Scientist: The target is bacterial VacJ: MKTINRTAITIIPKQPYTDWADSFNDVKVYYKEAVTTILIPDKYDEFNCEKFIKKTYKQIFEKELESWMADPDVWPKKRDYQMFKKWFDVLCSDMTWDYGDGDIEHDEE

The starting nanobody, numbered sequentially along its chain, is: QVQLVETGGGLVQPGGSLRLSCTASGFTFSLYLMTWYRQAPGKQRELVAVIRANGGLGNYTDSVRGRFTISRDNTKNMVYLQMNSLKPEDTAVYYCNVNLTDSWGQGTQVTVSS

Predicted structure:
Amino acid sequence: MKTINRTAITIIPKQPYTDWADSFNDVKVYYKEAVTTILIPDKYDEFNCEKFIKKTYKQIFEKELESWMADPDVWPKKRDYQMFKKWFDVLCSDMTWDYGDGDIEHDEE
Amino acid sequence: QVQLVETGGGLVQPGGSLRLSCTASGFTFSLYLMTWYRQAPGKQRELVAVIRANGGLGNYTDSVRGRFTISRDNTKNMVYLQMNSLKPEDTAVYYCNVNLTDSWGQGTQVTVSS
Repeated sequence: MKTINRTAITIIPKQPYTDWADSFNDVKVYYKEAVTTILIPDKYDEFNCEKFIKKTYKQIFEKELESWMADPDVWPKKRDYQMFKKWFDVLCSDMTWDYGDGDIEHDEE
Repeated sequence: QVQLVETGGGLVQPGGSLRLSCTASGFTFSLYLMTWYRQAPGKQRELVAVIRANGGLGNYTDSVRGRFTISRDNTKNMVYLQMNSLKPEDTAVYYCNVNLTDSWGQGTQVTVSS
């Protein structure tokens, strides 16, 4: 295994996000916390990763919303940084290790 | 026009397993979350599980959590419900649905009986 030239950050849903997701169902269901890990350039570390988040949060926010409902008409309209921070916690990793065999590959879309 | 066809139900002993399938058509399947509901005799239809548009992890009601697994295949327009450790209280007609419409299929009967 080797380190990689990326920093891993984890996007952790908070209650406003799960309340929004629940609004499409008539009853609340148990959520396993479905967390998203994003790889960002390794020039960002645990002390300055918020700088990256502040620059890219709109894309991150939209990707989390799209995973539930890809129709933007059902998304919250004001998706500013203050709302992002209320809806998600961000955990920035100190180290990221690749325990996989072979090279990292990207899926084609 | 939305069409939903559920299959895979049957008679099974307590502790057994069944895998339900749902074929969806008439809408862009990959854009929407999908759900499984069930309706037991004399009861209202209740939500069982939900899966996000992109597949990911499913969400479940407490009564089935740990026993049932929802999944989907967006290339085949299908959603599945793997049901393990079945109990008599799981006896119901099972329906899949896209929550943006009131279109329902015929459902598939699951009977868990000793």

Colleague: All structures and binding outcomes here are predictions from modelled complexes, not measurements.

Scientist: What does Arg52 to Tyr, in the binder's CDR2 loop, do?

Colleague: It is predicted to impair binding, so the starting design remains our reference. A positive charge gives way to an aromatic ring, but neither version docks reliably enough for contacts to explain the loss.

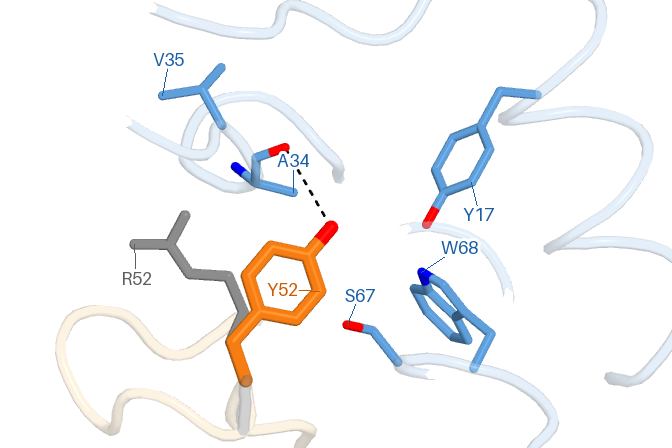
Arg52 to Tyr, with the old binder overlaid on the new pose: old side chain gray, new one orange, and target Tyr17, Ala34, Val35, Ser67 and Trp68 blue. Throughout, dashed lines are the polar contacts of just the one model drawn; the text goes by what most predictions agree on, which may be fewer bonds.

Scientist: And Val50 to Tyr, also in CDR2?

Colleague: Computed binding stays about level. The larger side chain leaves the binder's placement uncertain, and Val50 stays.

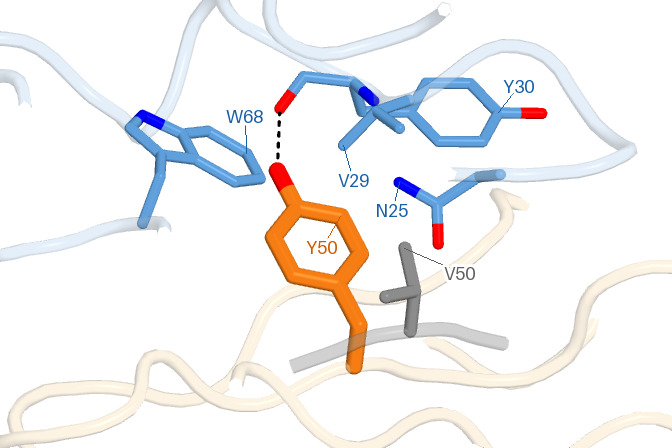
Val50 to Tyr, with target Asn25, Val29, Tyr30 and Trp68.

Scientist: What about Asn59 to Gln in that loop?

Colleague: The modelled interaction hardly changes. Lengthening the amide side chain by one carbon gives no dependable docking, so it is not kept.

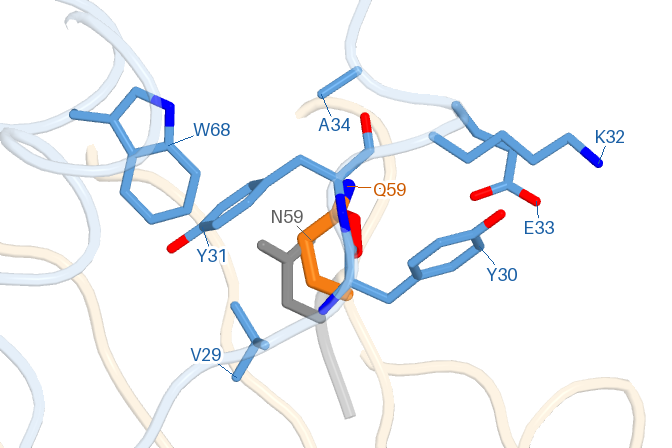
Asn59 to Gln, with target Val29, Tyr30, Tyr31 and Trp68.

Scientist: How does Val50 to His fare?

Colleague: It roughly ties with the reference by the score. Like tyrosine, this polar ring leaves the complex unresolved and is set aside.

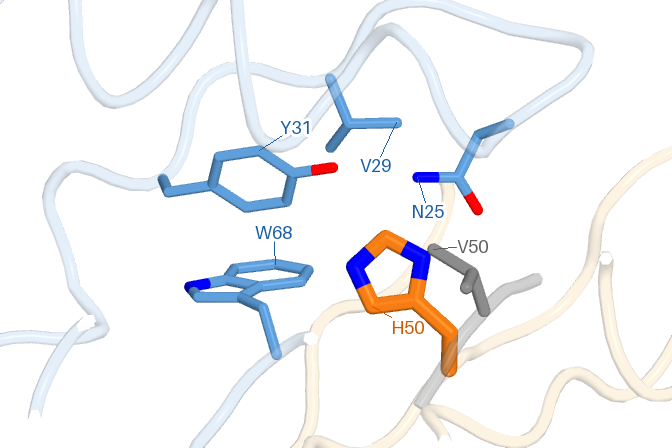
Val50 to His, with target Asn25, Val29, Tyr31 and Trp68.

Scientist: And Leu100 to Phe, in CDR3?

Colleague: Predicted binding is much the same. With either hydrophobic side chain the binder's position is unclear, and Leu100 remains.

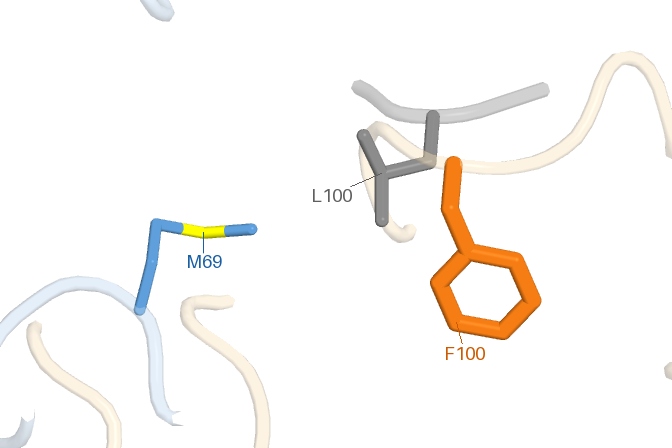
Leu100 to Phe, with target Met69.

Scientist: What comes of Leu57 to Asp, in CDR2?

Colleague: Computed binding scarcely moves. A negative charge here does not settle the docking, so the leucine stays.

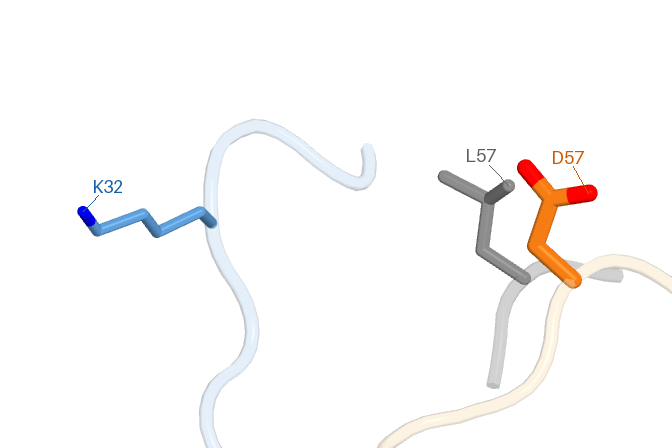
Leu57 to Asp, with target Lys32.

Scientist: And a positive charge, with Asn59 to Lys?

Colleague: That substitution is predicted to be about neutral too. There are still no trustworthy contacts to interpret, and the reference stands.

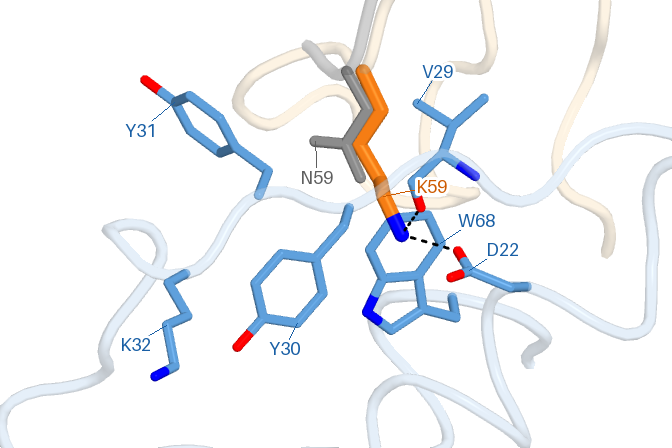
Asn59 to Lys, with target Asp22, Val29, Tyr30 and Tyr31.

Scientist: What does Asn54 to Ile do in CDR2?

Colleague: It leaves the modelled interaction about as strong as before. The branched hydrophobic side chain yields no well-defined complex and is not adopted.

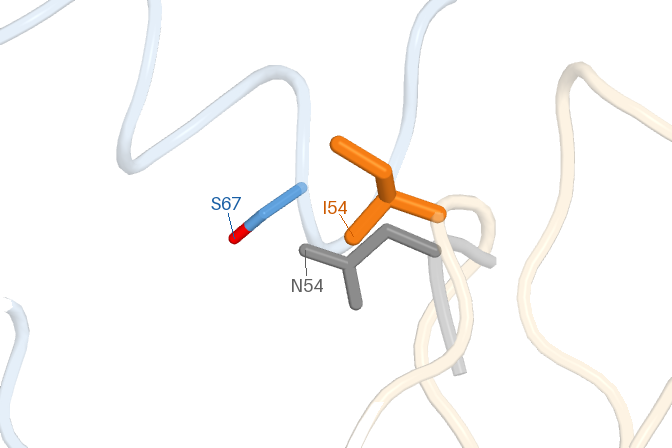
Asn54 to Ile, with target Ser67.

Scientist: And Asn54 to Asp?

Colleague: Computed binding goes up sharply, making this the reference. The binder now docks in a defined way, with Asp54 resting against target Ser67 and their backbones hydrogen bonded. Aspartate is nearly the size of asparagine, so its charge or its influence on loop shape may be responsible. The backbone bond alone cannot explain the preference, since asparagine has the same backbone groups.

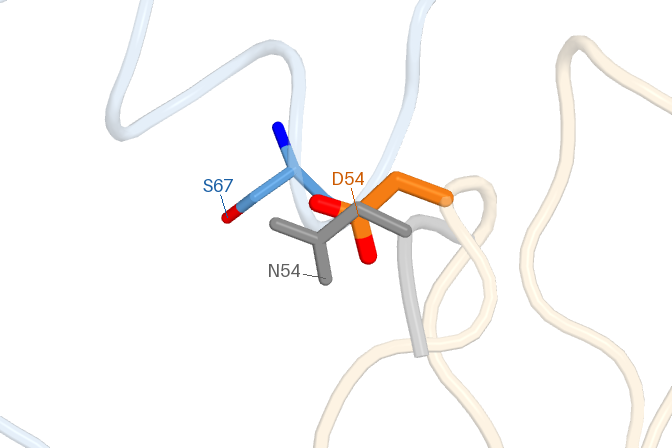
Asn54 to Asp, with target Ser67.

Scientist: What about Gly56 to Arg, nearby in CDR2?

Colleague: It is predicted to improve binding and is carried forward. Glycine has no consistent contact with the target, whereas the long arginine side chain hydrogen bonds to target Thr36. Binder Asp54 also gains another hydrogen bond to target Ser67, so the benefit may be partly indirect.

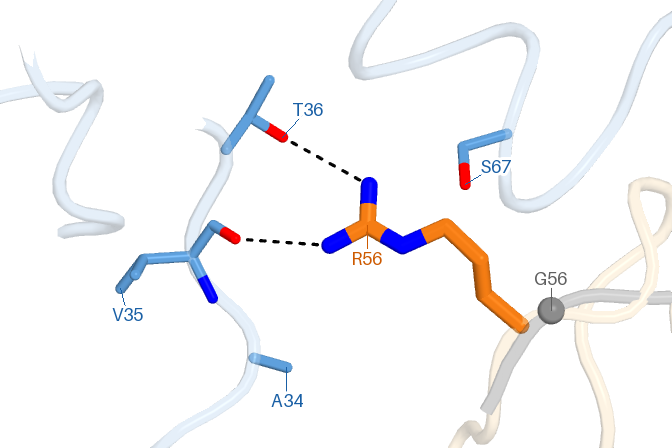
Gly56 to Arg, with target Ala34, Val35, Thr36 and Ser67.

Scientist: How does the trial of Asn99 to Ala, in CDR3, turn out?

Colleague: The modelled interaction gets stronger, and Ala99 joins the reference. Asparagine hydrogen bonds to target Asn25 and the backbone of target Phe24; alanine gives up those bonds but still lies against Phe24. Meanwhile, binder framework Tyr37 gains a hydrogen bond to target Asn25 and binder Val50 meets target Val29, although binder Asn59 loses its bond to that valine's backbone. The smaller residue may let the surrounding surface seat better.

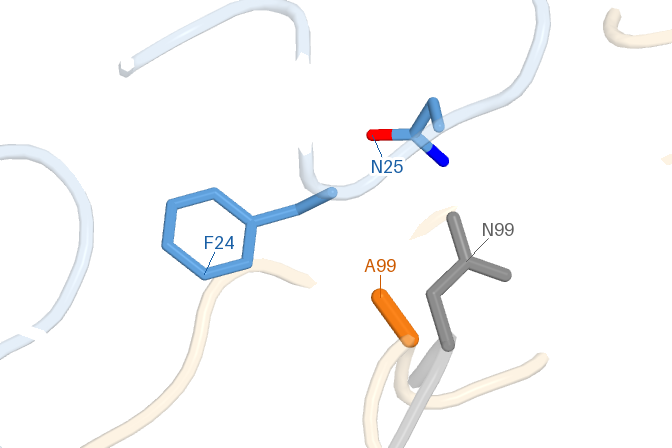
Asn99 to Ala, with target Phe24 and Asn25.

Scientist: And Leu33 to Tyr, in CDR1?

Colleague: It is inferior by the score, so Leu33 stays. Leucine nestles against target Phe24 and Met69 and shares a backbone hydrogen bond with target Trp68. Tyrosine keeps these and adds contacts, including hydrogen bonds to target Asn25 and the backbone of target Ala21. Binder Ala99 also reaches target Met69, while binder Leu47 loses target Asn25. The contacts do not readily explain the decline; crowding or burial of the hydroxyl might outweigh the additions.

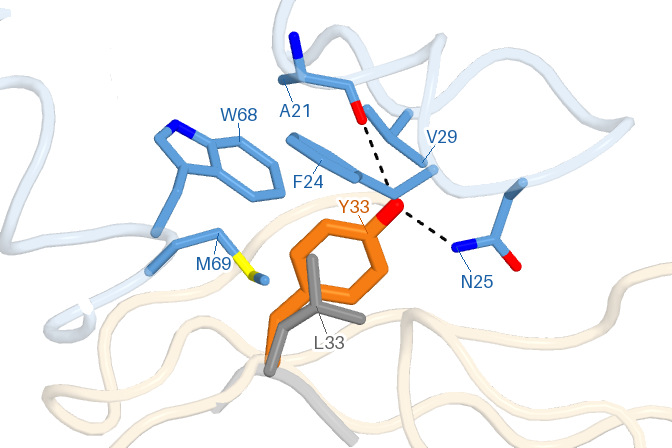
Leu33 to Tyr, with target Ala21, Phe24, Asn25, Trp68 and Met69.

Scientist: What happens with Leu57 to Trp?

Colleague: Computed binding goes down steeply, and the substitution is dropped. Leucine sits against target Tyr31, but tryptophan lies against target Trp68 instead. Hydrogen bonds disappear from binder Leu33 to target Trp68, binder Tyr37 to target Asn25, and binder Arg52 to target Ser67. The bulky ring seems to disturb the fit well beyond its own position.

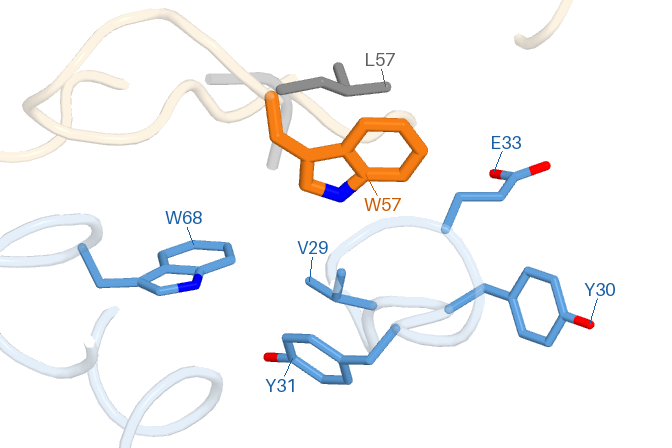
Leu57 to Trp, with target Val29, Tyr30, Tyr31 and Trp68.

Scientist: And Leu100 to Ile?

Colleague: Predicted binding is essentially unchanged, and the reference keeps leucine. Leucine touches target Phe24 and Met69, while isoleucine, which branches nearer the backbone, holds no lasting contact. That suggests this position's packing contributes little.

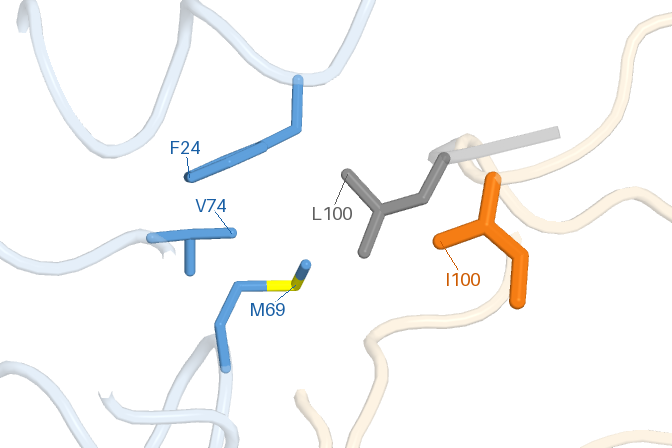
Leu100 to Ile, with target Phe24, Met69 and Val74.

Scientist: What about Gly58 to Pro, in CDR2?

Colleague: It is predicted to diminish binding greatly, so Gly58 remains. Glycine's backbone hydrogen bonds to that of target Tyr31. Proline, which lacks an amide hydrogen and restricts the backbone, makes no persistent contact. Binder Leu57 moves from target Tyr31 to Ala34, and binder Tyr37 and Arg56 lose their bonds to target Asn25 and Thr36, respectively. The loop probably can no longer take the shape that pairs with the target.

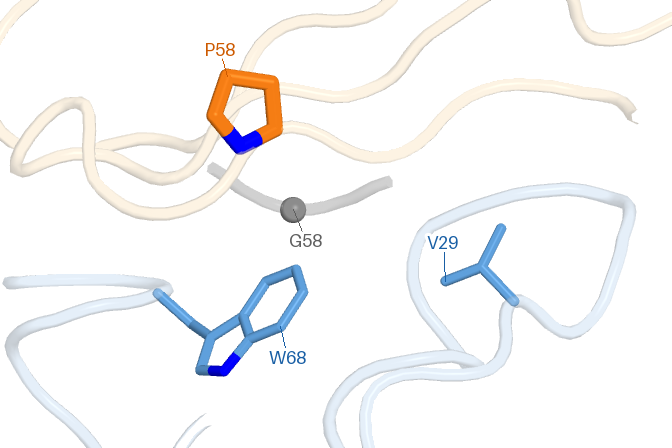
Gly58 to Pro, with target Val29 and Trp68.

Scientist: How does Asp54 to Ala compare?

Colleague: The modelled interaction gets much weaker, and Asp54 is retained. Alanine loses all of aspartate's contacts with target Ser67, and the binder shifts. Its Tyr32 leaves target Asp71, its Leu33 trades packing against target Phe24 for Trp68, and its Arg65 meets target Tyr30. Since neither asparagine nor isoleucine gives a defined complex in the starting background, the carboxylate appears to help anchor this arrangement.

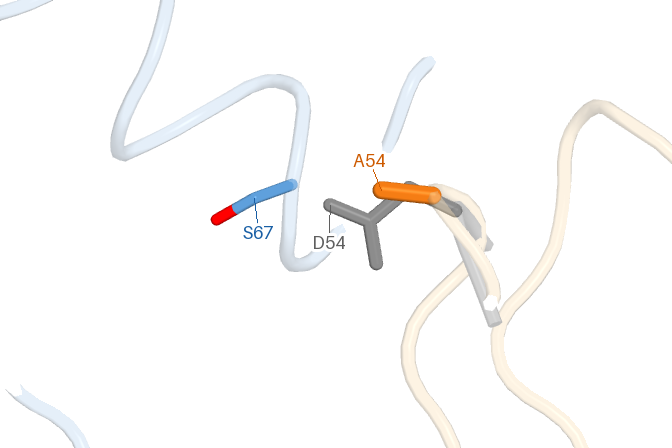
Asp54 to Ala, with target Ser67.

Scientist: And Ala99 to Val?

Colleague: The two are about equal by the score, so alanine stays. Alanine contacts target Phe24, whereas valine only grazes target Met69. Alanine's advantage over asparagine may therefore owe more to removing the polar amide than to touching Phe24.

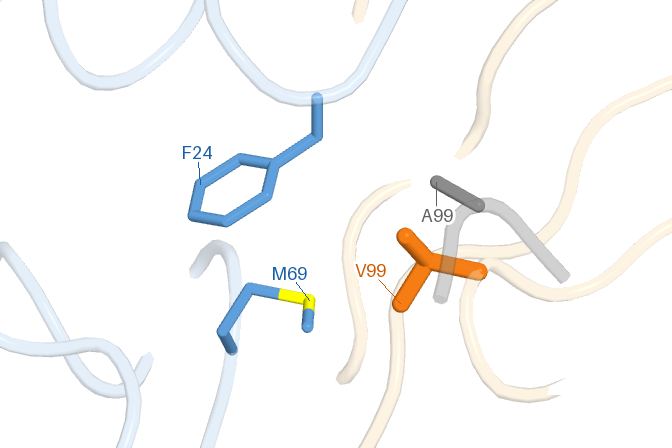
Ala99 to Val, with target Phe24 and Met69.

Scientist: Which design comes out best overall?

Colleague: The one combining Asn54 to Asp, Gly56 to Arg and Asn99 to Ala, with a confidently modelled interface and predicted binding far above the start: QVQLVETGGGLVQPGGSLRLSCTASGFTFSLYLMTWYRQAPGKQRELVAVIRADGRLGNYTDSVRGRFTISRDNTKNMVYLQMNSLKPEDTAVYYCNVALTDSWGQGTQVTVSS

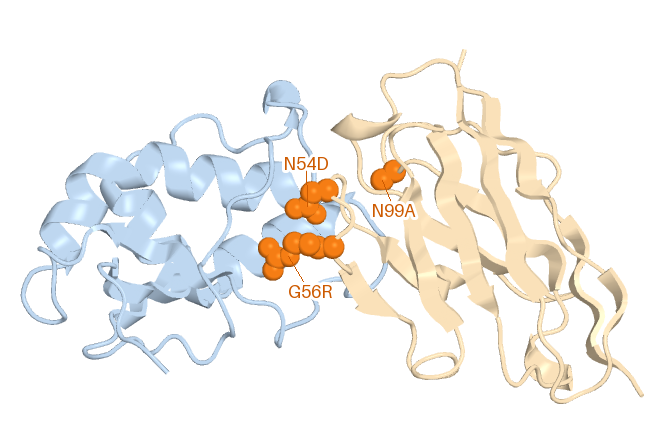
The final complex, with the target pale blue, the binder pale orange and side chains that differ from the start as orange spheres.

Scientist: So what does VacJ want from a binder?

Colleague: The predictions favor a CDR2 with aspartate at 54 against target Ser67, arginine at 56 reaching target Thr36, and leucine at 57 and glycine at 58 meeting target Tyr31 through packing and backbone pairing. They also favor leucine at binder position 33 against target Phe24 and Met69, and a small nonpolar residue at binder position 99, while position 100 looks more tolerant.

Around these, binder Leu31, Leu33 and Ala53 form backbone hydrogen bonds along target Ser67 to Ala70. Binder Arg52 bonds to target Ser67, binder Tyr32 to target Asp71, and binder Thr35 and Tyr37 to target Asn25, though no trial isolates the worth of those bonds.

In the binder, the predictions disfavor removing the carboxylate at 54, proline at 58, tryptophan at 57, and tyrosine at 33 or 52. They favor side chains that preserve the backbone pairing and neighboring hydrogen bonds over those that merely add contacts.